# Designing a nanobody against a Pseudomonas DUF1493 protein

The target was a DUF1493 family protein from Pseudomonas, or possibly one domain of it. The site addressed here was largely helical, with a hydrophobic patch bordered by acidic side chains. All structures and binding effects described below were computed, not measured.

Target sequence: MSLKTAINLDLGCDGADAEQLMQELEELFVIDFIDYDAYRYFQPEGYDVFLKRRAKGRGDKIPLTIGMLYQAIKAKRWDTQELESL

The binder was a nanobody of 119 residues, numbered sequentially along its chain rather than by an antibody convention.

Starting sequence: QVKLQESGGGLVQPGESLTLSCAVSVRSSSRYELGWYRQAPGKQREMVASISSDGTTNYLDSVKGRFTVSRDNTKNTVKLQMNSLKPEDTAIYYCNAHVTFLLLNIDYWGQGTQVTVSS

Predicted starting complex, target first:
Amino acid sequence: MSLKTAINLDLGCDGADAEQLMQELEELFVIDFIDYDAYRYFQPEGYDVFLKRRAKGRGDKIPLTIGMLYQAIKAKRWDTQELESL
Amino acid sequence: QVKLQESGGGLVQPGESLTLSCAVSVRSSSRYELGWYRQAPGKQREMVASISSDGTTNYLDSVKGRFTVSRDNTKNTVKLQMNSLKPEDTAIYYCNAHVTFLLLNIDYWGQGTQVTVSS
């Protein structure tokens, strides 16, 4: 596991796993999550296979890497533009 | 944010007992290693007792048989029963909670509670 490992794309973290991870992150650290948008990284819980539509806007989910999580912890703030430029 | 609050310290005579308690402000304390450390003036902080998530305990040699650490995961508390207290047990006692998250080792500390054993 490296700073470039994407928890959503390489490790398959999604749905309830994603919710639990973010809850733990929020409990353990002081981080401002006002800019956080889970839809950028994870499919909504209960994704309906009958709709089978492309993901909103972009088609693909953005990698959420270990390095992004560490930087958010260090910065005490989730800044989407900053984190995704890593 | 995880916070720890100690209680139960005070002034006692040699041979008396005290119970320290620590409330851990988390949804579930069960995954944490909990423990008690102490620091006397001019000395380094030292581990006194710890209790792992599976209930395994560890003690400083000088307190074995006199002190007992326990945890209550339904109340998210850890306690230190201190029997047969000696003047050398005089110190500020700190509650500690240890957890690993994404390979990060994280320790949380309380503010401390004074235990003074008069001579």

In the starting model, the binder's CDR3 loop laid F101, L102, L104, I106 and Y108 against a surface that included target L28, F29, L69 and Y70. From CDR1, R27 and R31 formed salt bridges with target E27 and E24, respectively. Each trial mutated the best design so far, called the reference, and was compared with it.

## CDR3 and the hydrophobic patch

Trial 1 introduced N105D at a CDR3 position that made no consistent contact with the target. The mutation was predicted to be neutral and was not kept. Aspartate made no lasting contact either, which probably explains why the added charge mattered little.

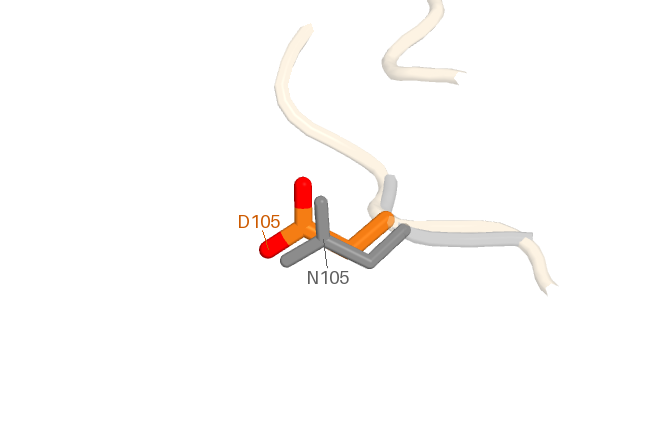
N105D, with the old side chain gray and the new one orange; target residues, blue in these close-ups, are too distant to appear here. Dashes in these pictures mark polar contacts in a single prediction; the discussion ignores those that don't recur across predictions.

Trial 2 combined L104F and Y108W. L104 had rested on target Y70, while Y108 lay against target L28 and hydrogen-bonded to its backbone. The variant was a far poorer predicted binder and could not be placed reliably on the target. Both replacements were larger, so crowding was plausible, but neither could be blamed individually.

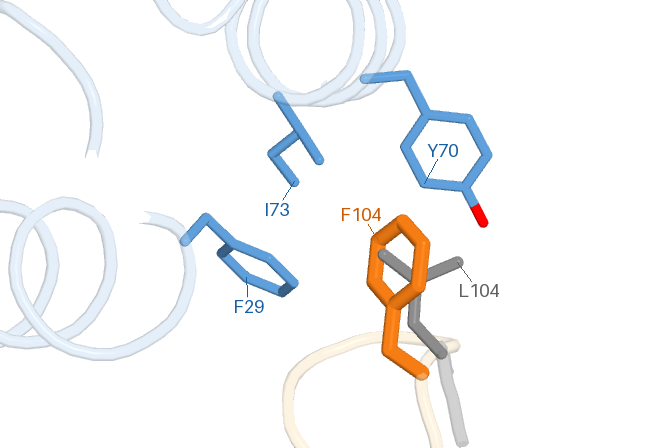
L104F beside target F29, Y70 and I73.

Trial 3 paired F101N with I106K. F101 had touched target L21, E24, L25, L28 and F29, and I106 also met F29. The pair was predicted to be strongly deleterious, and no dependable binding mode emerged. An amide and a charged amine were probably poor substitutes for nonpolar groups on this mostly oily surface.

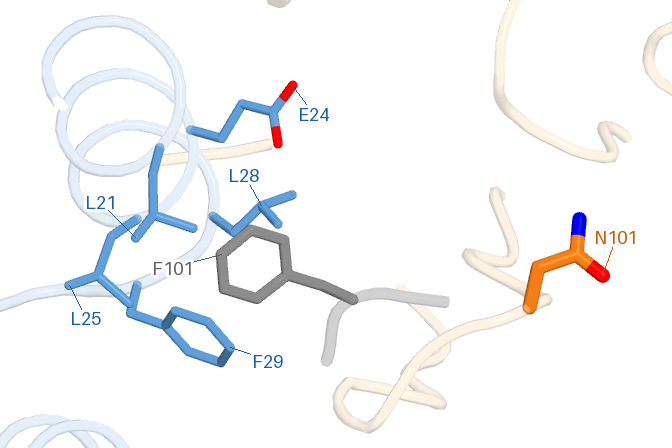
F101N, overlaid on the reference pose, with target L21, E24, L25, L28 and F29.

Trial 4 made four mutations: L102F, L103F, I106V and Y108H. L102 had contacted target L69 and formed a backbone hydrogen bond to Y70, which L103 only grazed. I106 and Y108 lay against target F29 and L28, respectively. The variant ranked lower and was discarded. F102 reached target M1, I7, L21, I66 and L69, while F103 met M1 and took over the bond to Y70. V106 retained F29 and binder V99 gained L28, but H108 scarcely reached L28. Broader contact at 102 thus did not guarantee a better design, although the source of the penalty was unresolved.

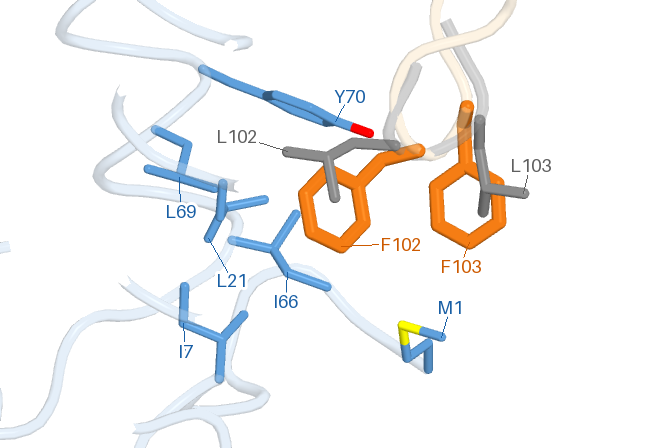
L102F and L103F among target M1, I7, L21, I66, L69 and Y70.

## CDR1 and the acidic edge

Trial 5 joined R27L in CDR1 to F101L in CDR3. R27 had held target E27 through a salt bridge and a backbone hydrogen bond, and F101 had covered the patch around L25 and F29. The combination was expected to reduce affinity sharply, and its position on the target was uncertain. Leucine could supply neither the arginine's charge nor the ring's broad face, and either loss might have been responsible.

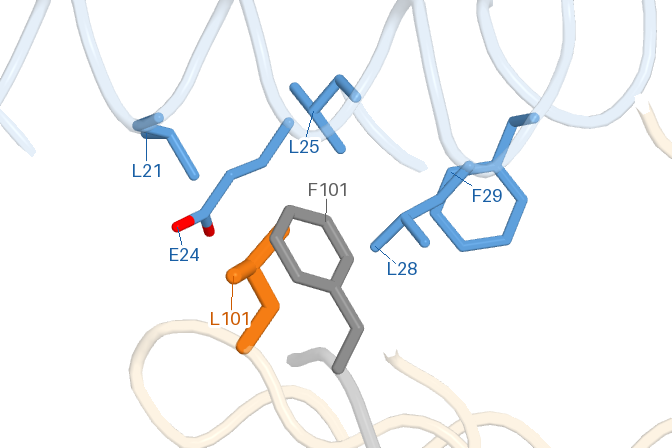
F101L with target L21, E24, L25, L28 and F29.

Trial 6 tested V26K alone, replacing a valine that leaned on target E27. The design ranked far lower, with no credible docked arrangement. Lysine might seem a natural partner for glutamate, but a nearby opposite charge was not enough. The compact, branched valine may have supported the shape of CDR1, though the contacts did not establish this.

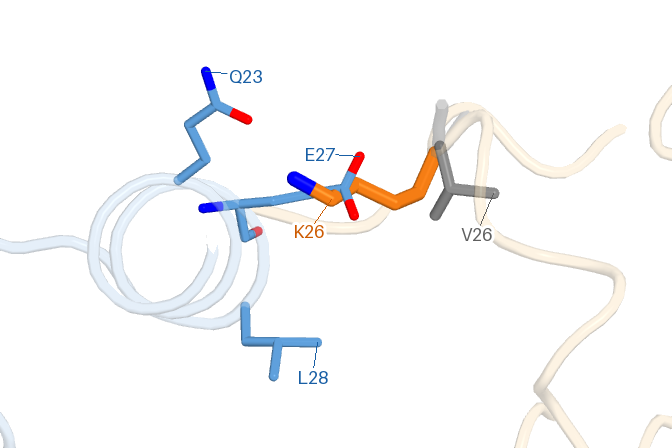
V26K, overlaid on the reference pose, near target Q23, E27 and L28.

## The middle of CDR3

Trial 7 introduced L103D, where the leucine had only brushed target Y70. The mutation was predicted to be beneficial and became part of the reference. D103 touched target M1, and the whole binder shifted. Binder Q1 moved from target V30 to K76, V2 met F29, and R27 formed a salt bridge with E26, while V26 lost its contact with E27 and R27 its backbone bond there. Replacing a little-used hydrophobic group with a water-compatible one may have let the loop settle differently.

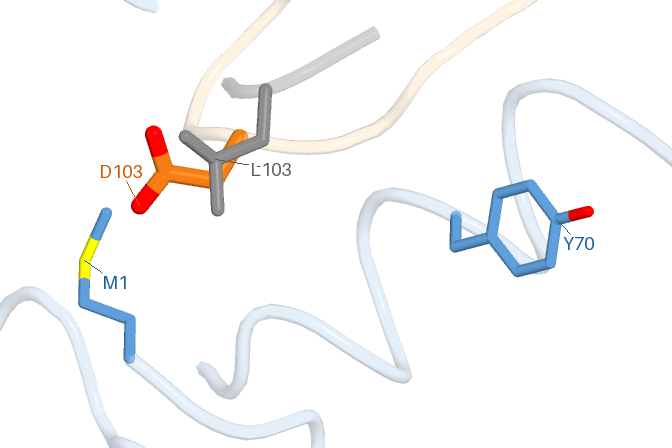
L103D with target M1 and Y70.

Trial 8 combined R27Q, L102F, I106L and Y108F. In the new reference, R27 engaged target E26 and E27, L102 touched L21, I106 met F29, Y70 and I73, and Y108 lay on F29. The set was predicted to be neutral and was not retained. The pose moved again, with F102 spreading across target M1, I7, L21, I66, L69 and Y70. Q27 made a backbone hydrogen bond to E27, L106 met L28 and F29, and F108 met L28. These gains may have offset losses such as the E26 salt bridge.

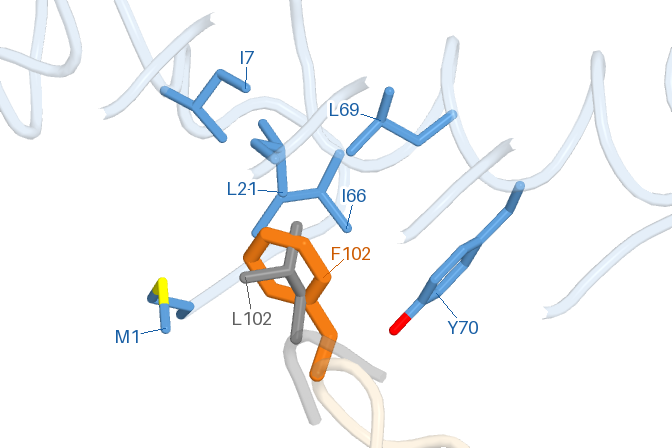
L102F surrounded by target M1, I7, L21, I66, L69 and Y70.

Trial 9 paired L102R with D103T, altering the residues that touched target L21 and M1, respectively. The result was a much poorer predicted binder whose placement could not be trusted. Arginine probably suited the nonpolar surroundings of 102 badly, although removing the aspartate may also have contributed.

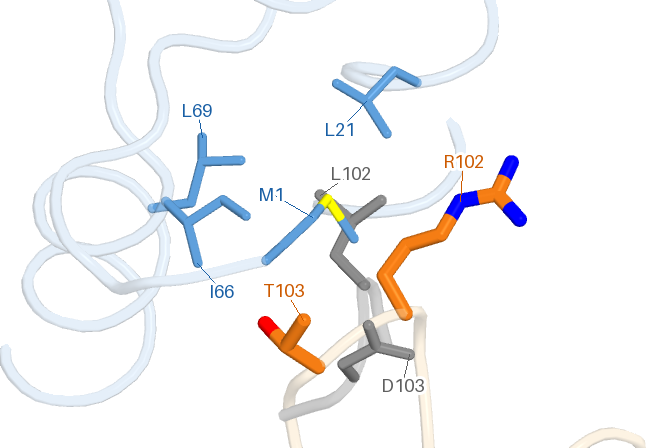
L102R and D103T, overlaid on the reference pose, with target M1, L21, I66 and L69.

Trial 10 changed only the leucine that met target L21, through L102N. This was predicted to be strongly deleterious, and no well-defined complex resulted. Because asparagine is fairly close to leucine in size, the result suggested that position 102 needed a substantial hydrophobic surface.

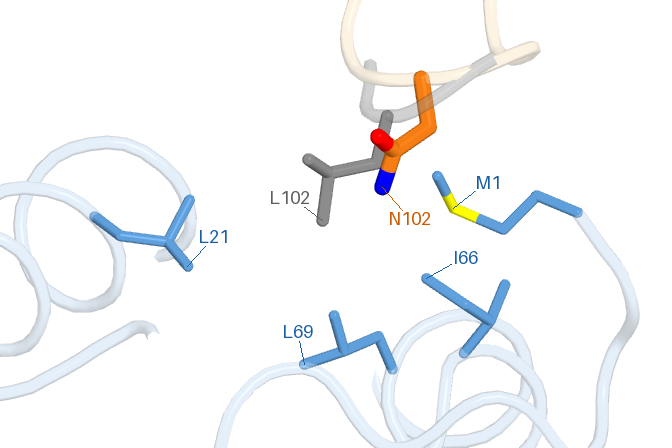
L102N near target M1, L21, I66 and L69.

Trial 11 introduced E33T, L102Y, N105R and I106Q. Binder E33 and N105 had no regular partners, whereas L102 touched target L21 and I106 met F29, Y70 and I73. Together the mutations were expected to enhance affinity, and all four were carried forward. In a shifted pose, Y102 lay against target L3, I66 and Y70 and hydrogen-bonded to the backbone of M1. Q106 kept F29 and added a hydrogen bond to K76, while T33 and R105 remained unengaged. Binder F101 gained L69 and Y70, and V99 gained L28, although the E26 salt bridge and the contacts of Q1 and V2 disappeared. Tyrosine and glutamine plausibly helped by combining packing with hydrogen bonding, but no single mutation could be credited.

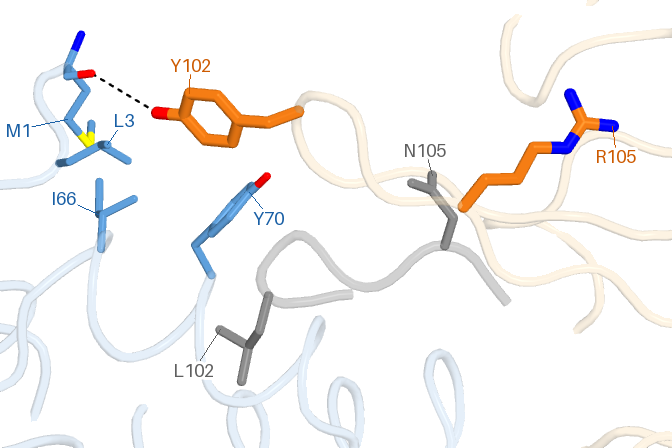
L102Y and N105R, with the old binder overlaid on the new pose, shown with target M1, L3, I66 and Y70.

Trial 12 combined F101P and D103S. By then F101 sat among target F29, I66, L69, Y70 and I73, and D103 both touched and hydrogen-bonded to Y70. The variant ranked far lower and had no reliable pose. Proline removed the central aromatic ring and constrained the backbone, a likely cause, though the serine's share was unknown.

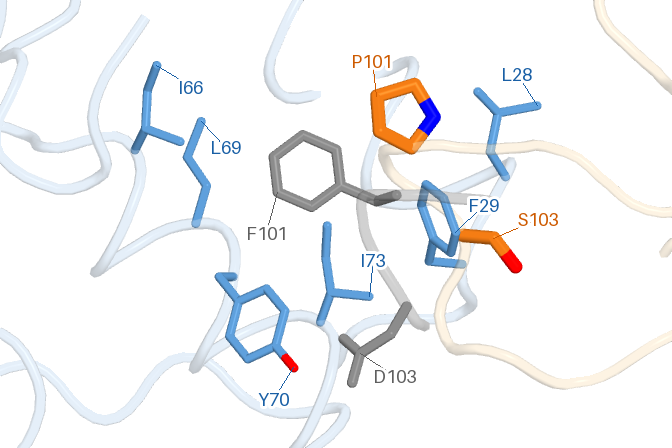
F101P and D103S, overlaid on the reference pose, with target L28, F29, I66, L69, Y70 and I73.

## Around the aromatic core

Trial 13 tested Y108N. The tyrosine had touched target V30 and hydrogen-bonded to the backbone of L28. The predicted effect was neutral, so the reference stood. N108 made no persistent contact, and binder Y102 lost its bond to target M1. These interactions therefore appeared dispensable in this design.

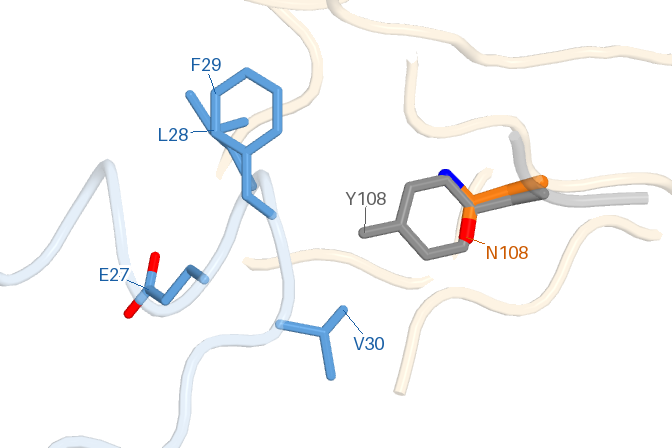
Y108N near target E27, L28, F29 and V30.

Trial 14 introduced L104V, shortening a side chain that lay across target Y70, I73 and K74. The mutation was expected to reduce affinity greatly and was rejected. Valine touched the same three residues, but binder F101 lost target L69 and Y102 lost its bond to M1. That bond had also vanished without penalty in trial 13, so the contacts hardly explained so large a drop. Valine's shorter reach and branching near the backbone may have changed how the loop was seated.

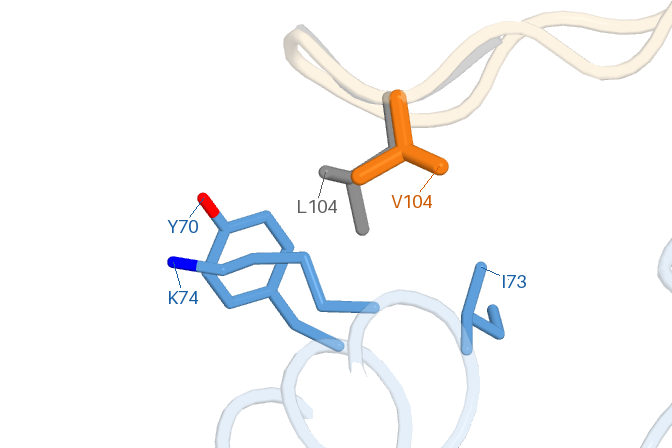
L104V against target Y70, I73 and K74.

Trial 15 paired Y32L in CDR1 with H98Y in CDR3. Y32 had touched target L28, while H98 had no stable partner on the target. The variant was a better predicted binder and became the reference. L32 retained L28 and Y98 remained out of contact, but binder V26 and R27 both came to rest against target E27. The benefit may have been indirect, through better seating of CDR1, and the two mutations were not separated.

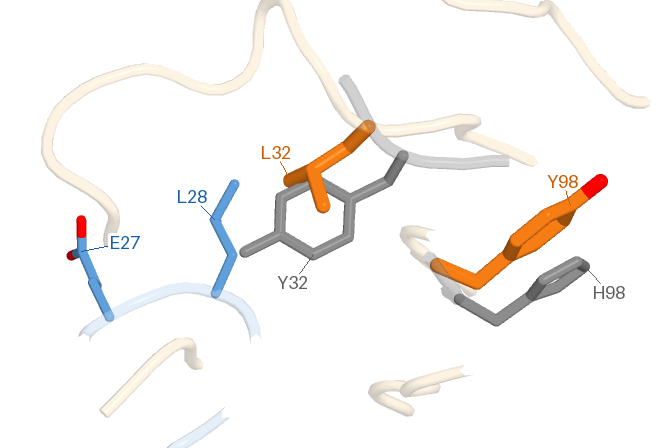
Y32L and H98Y with target E27 and L28.

Trial 16 introduced T100M, where threonine made only glancing contact with target F29. The design ranked about level and was not kept. Methionine skimmed F29 just as lightly, suggesting that its extra length found little to engage.

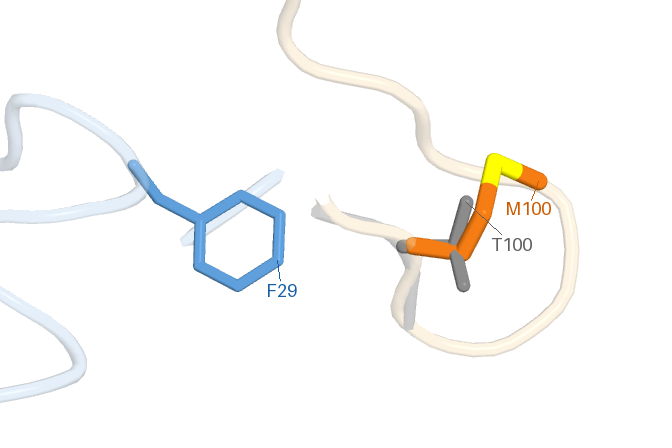
T100M beside target F29.

## The resulting complex

The best design was that of trial 15, carrying Y32L, E33T, H98Y, L102Y, L103D, N105R and I106Q. It ranked far higher than the start, and its interface was modelled with confidence.

Final sequence: QVKLQESGGGLVQPGESLTLSCAVSVRSSSRLTLGWYRQAPGKQREMVASISSDGTTNYLDSVKGRFTVSRDNTKNTVKLQMNSLKPEDTAIYYCNAYVTFYDLRQDYWGQGTQVTVSS

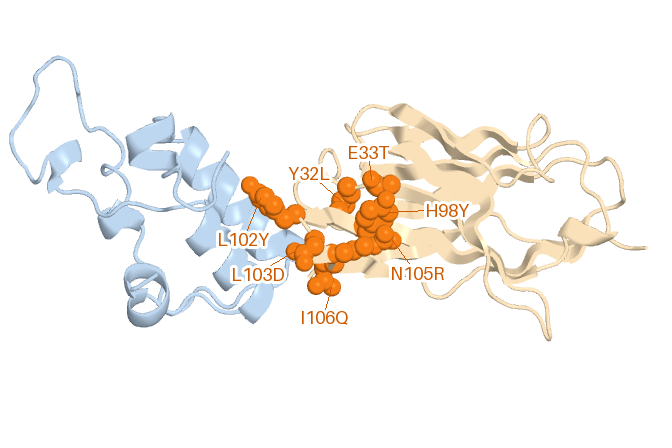
The final complex, with the target pale blue, the binder pale orange and side chains that differ from the start as orange spheres.

## What the target wants

The predictions favored a hydrophobic CDR3 core. Binder F101 covered target F29, I66, L69, Y70 and I73, and every variant that replaced it ranked far lower, though always with another mutation present. Position 102 accommodated leucine or an aromatic ring, with tyrosine in the best design. At 104, leucine was preferred against target Y70, I73 and K74.

Around this core, the models favored polar partners: D103, the only substitution shown to help on its own, bonded to target Y70, and Q106 reached K76. In CDR1, V26 and R27 met target E27, R31 paired with E24, and L32 joined CDR3's V99 against L28. Positions 100, 105 and 108 tolerated the single substitutions tried.

The predictions argued against asparagine or probably arginine at 102, valine at 104, lysine at 26, and giving up the ring at 101. They also cautioned against judging by contacts alone, since a side chain could reach more of the target without the design ranking any higher.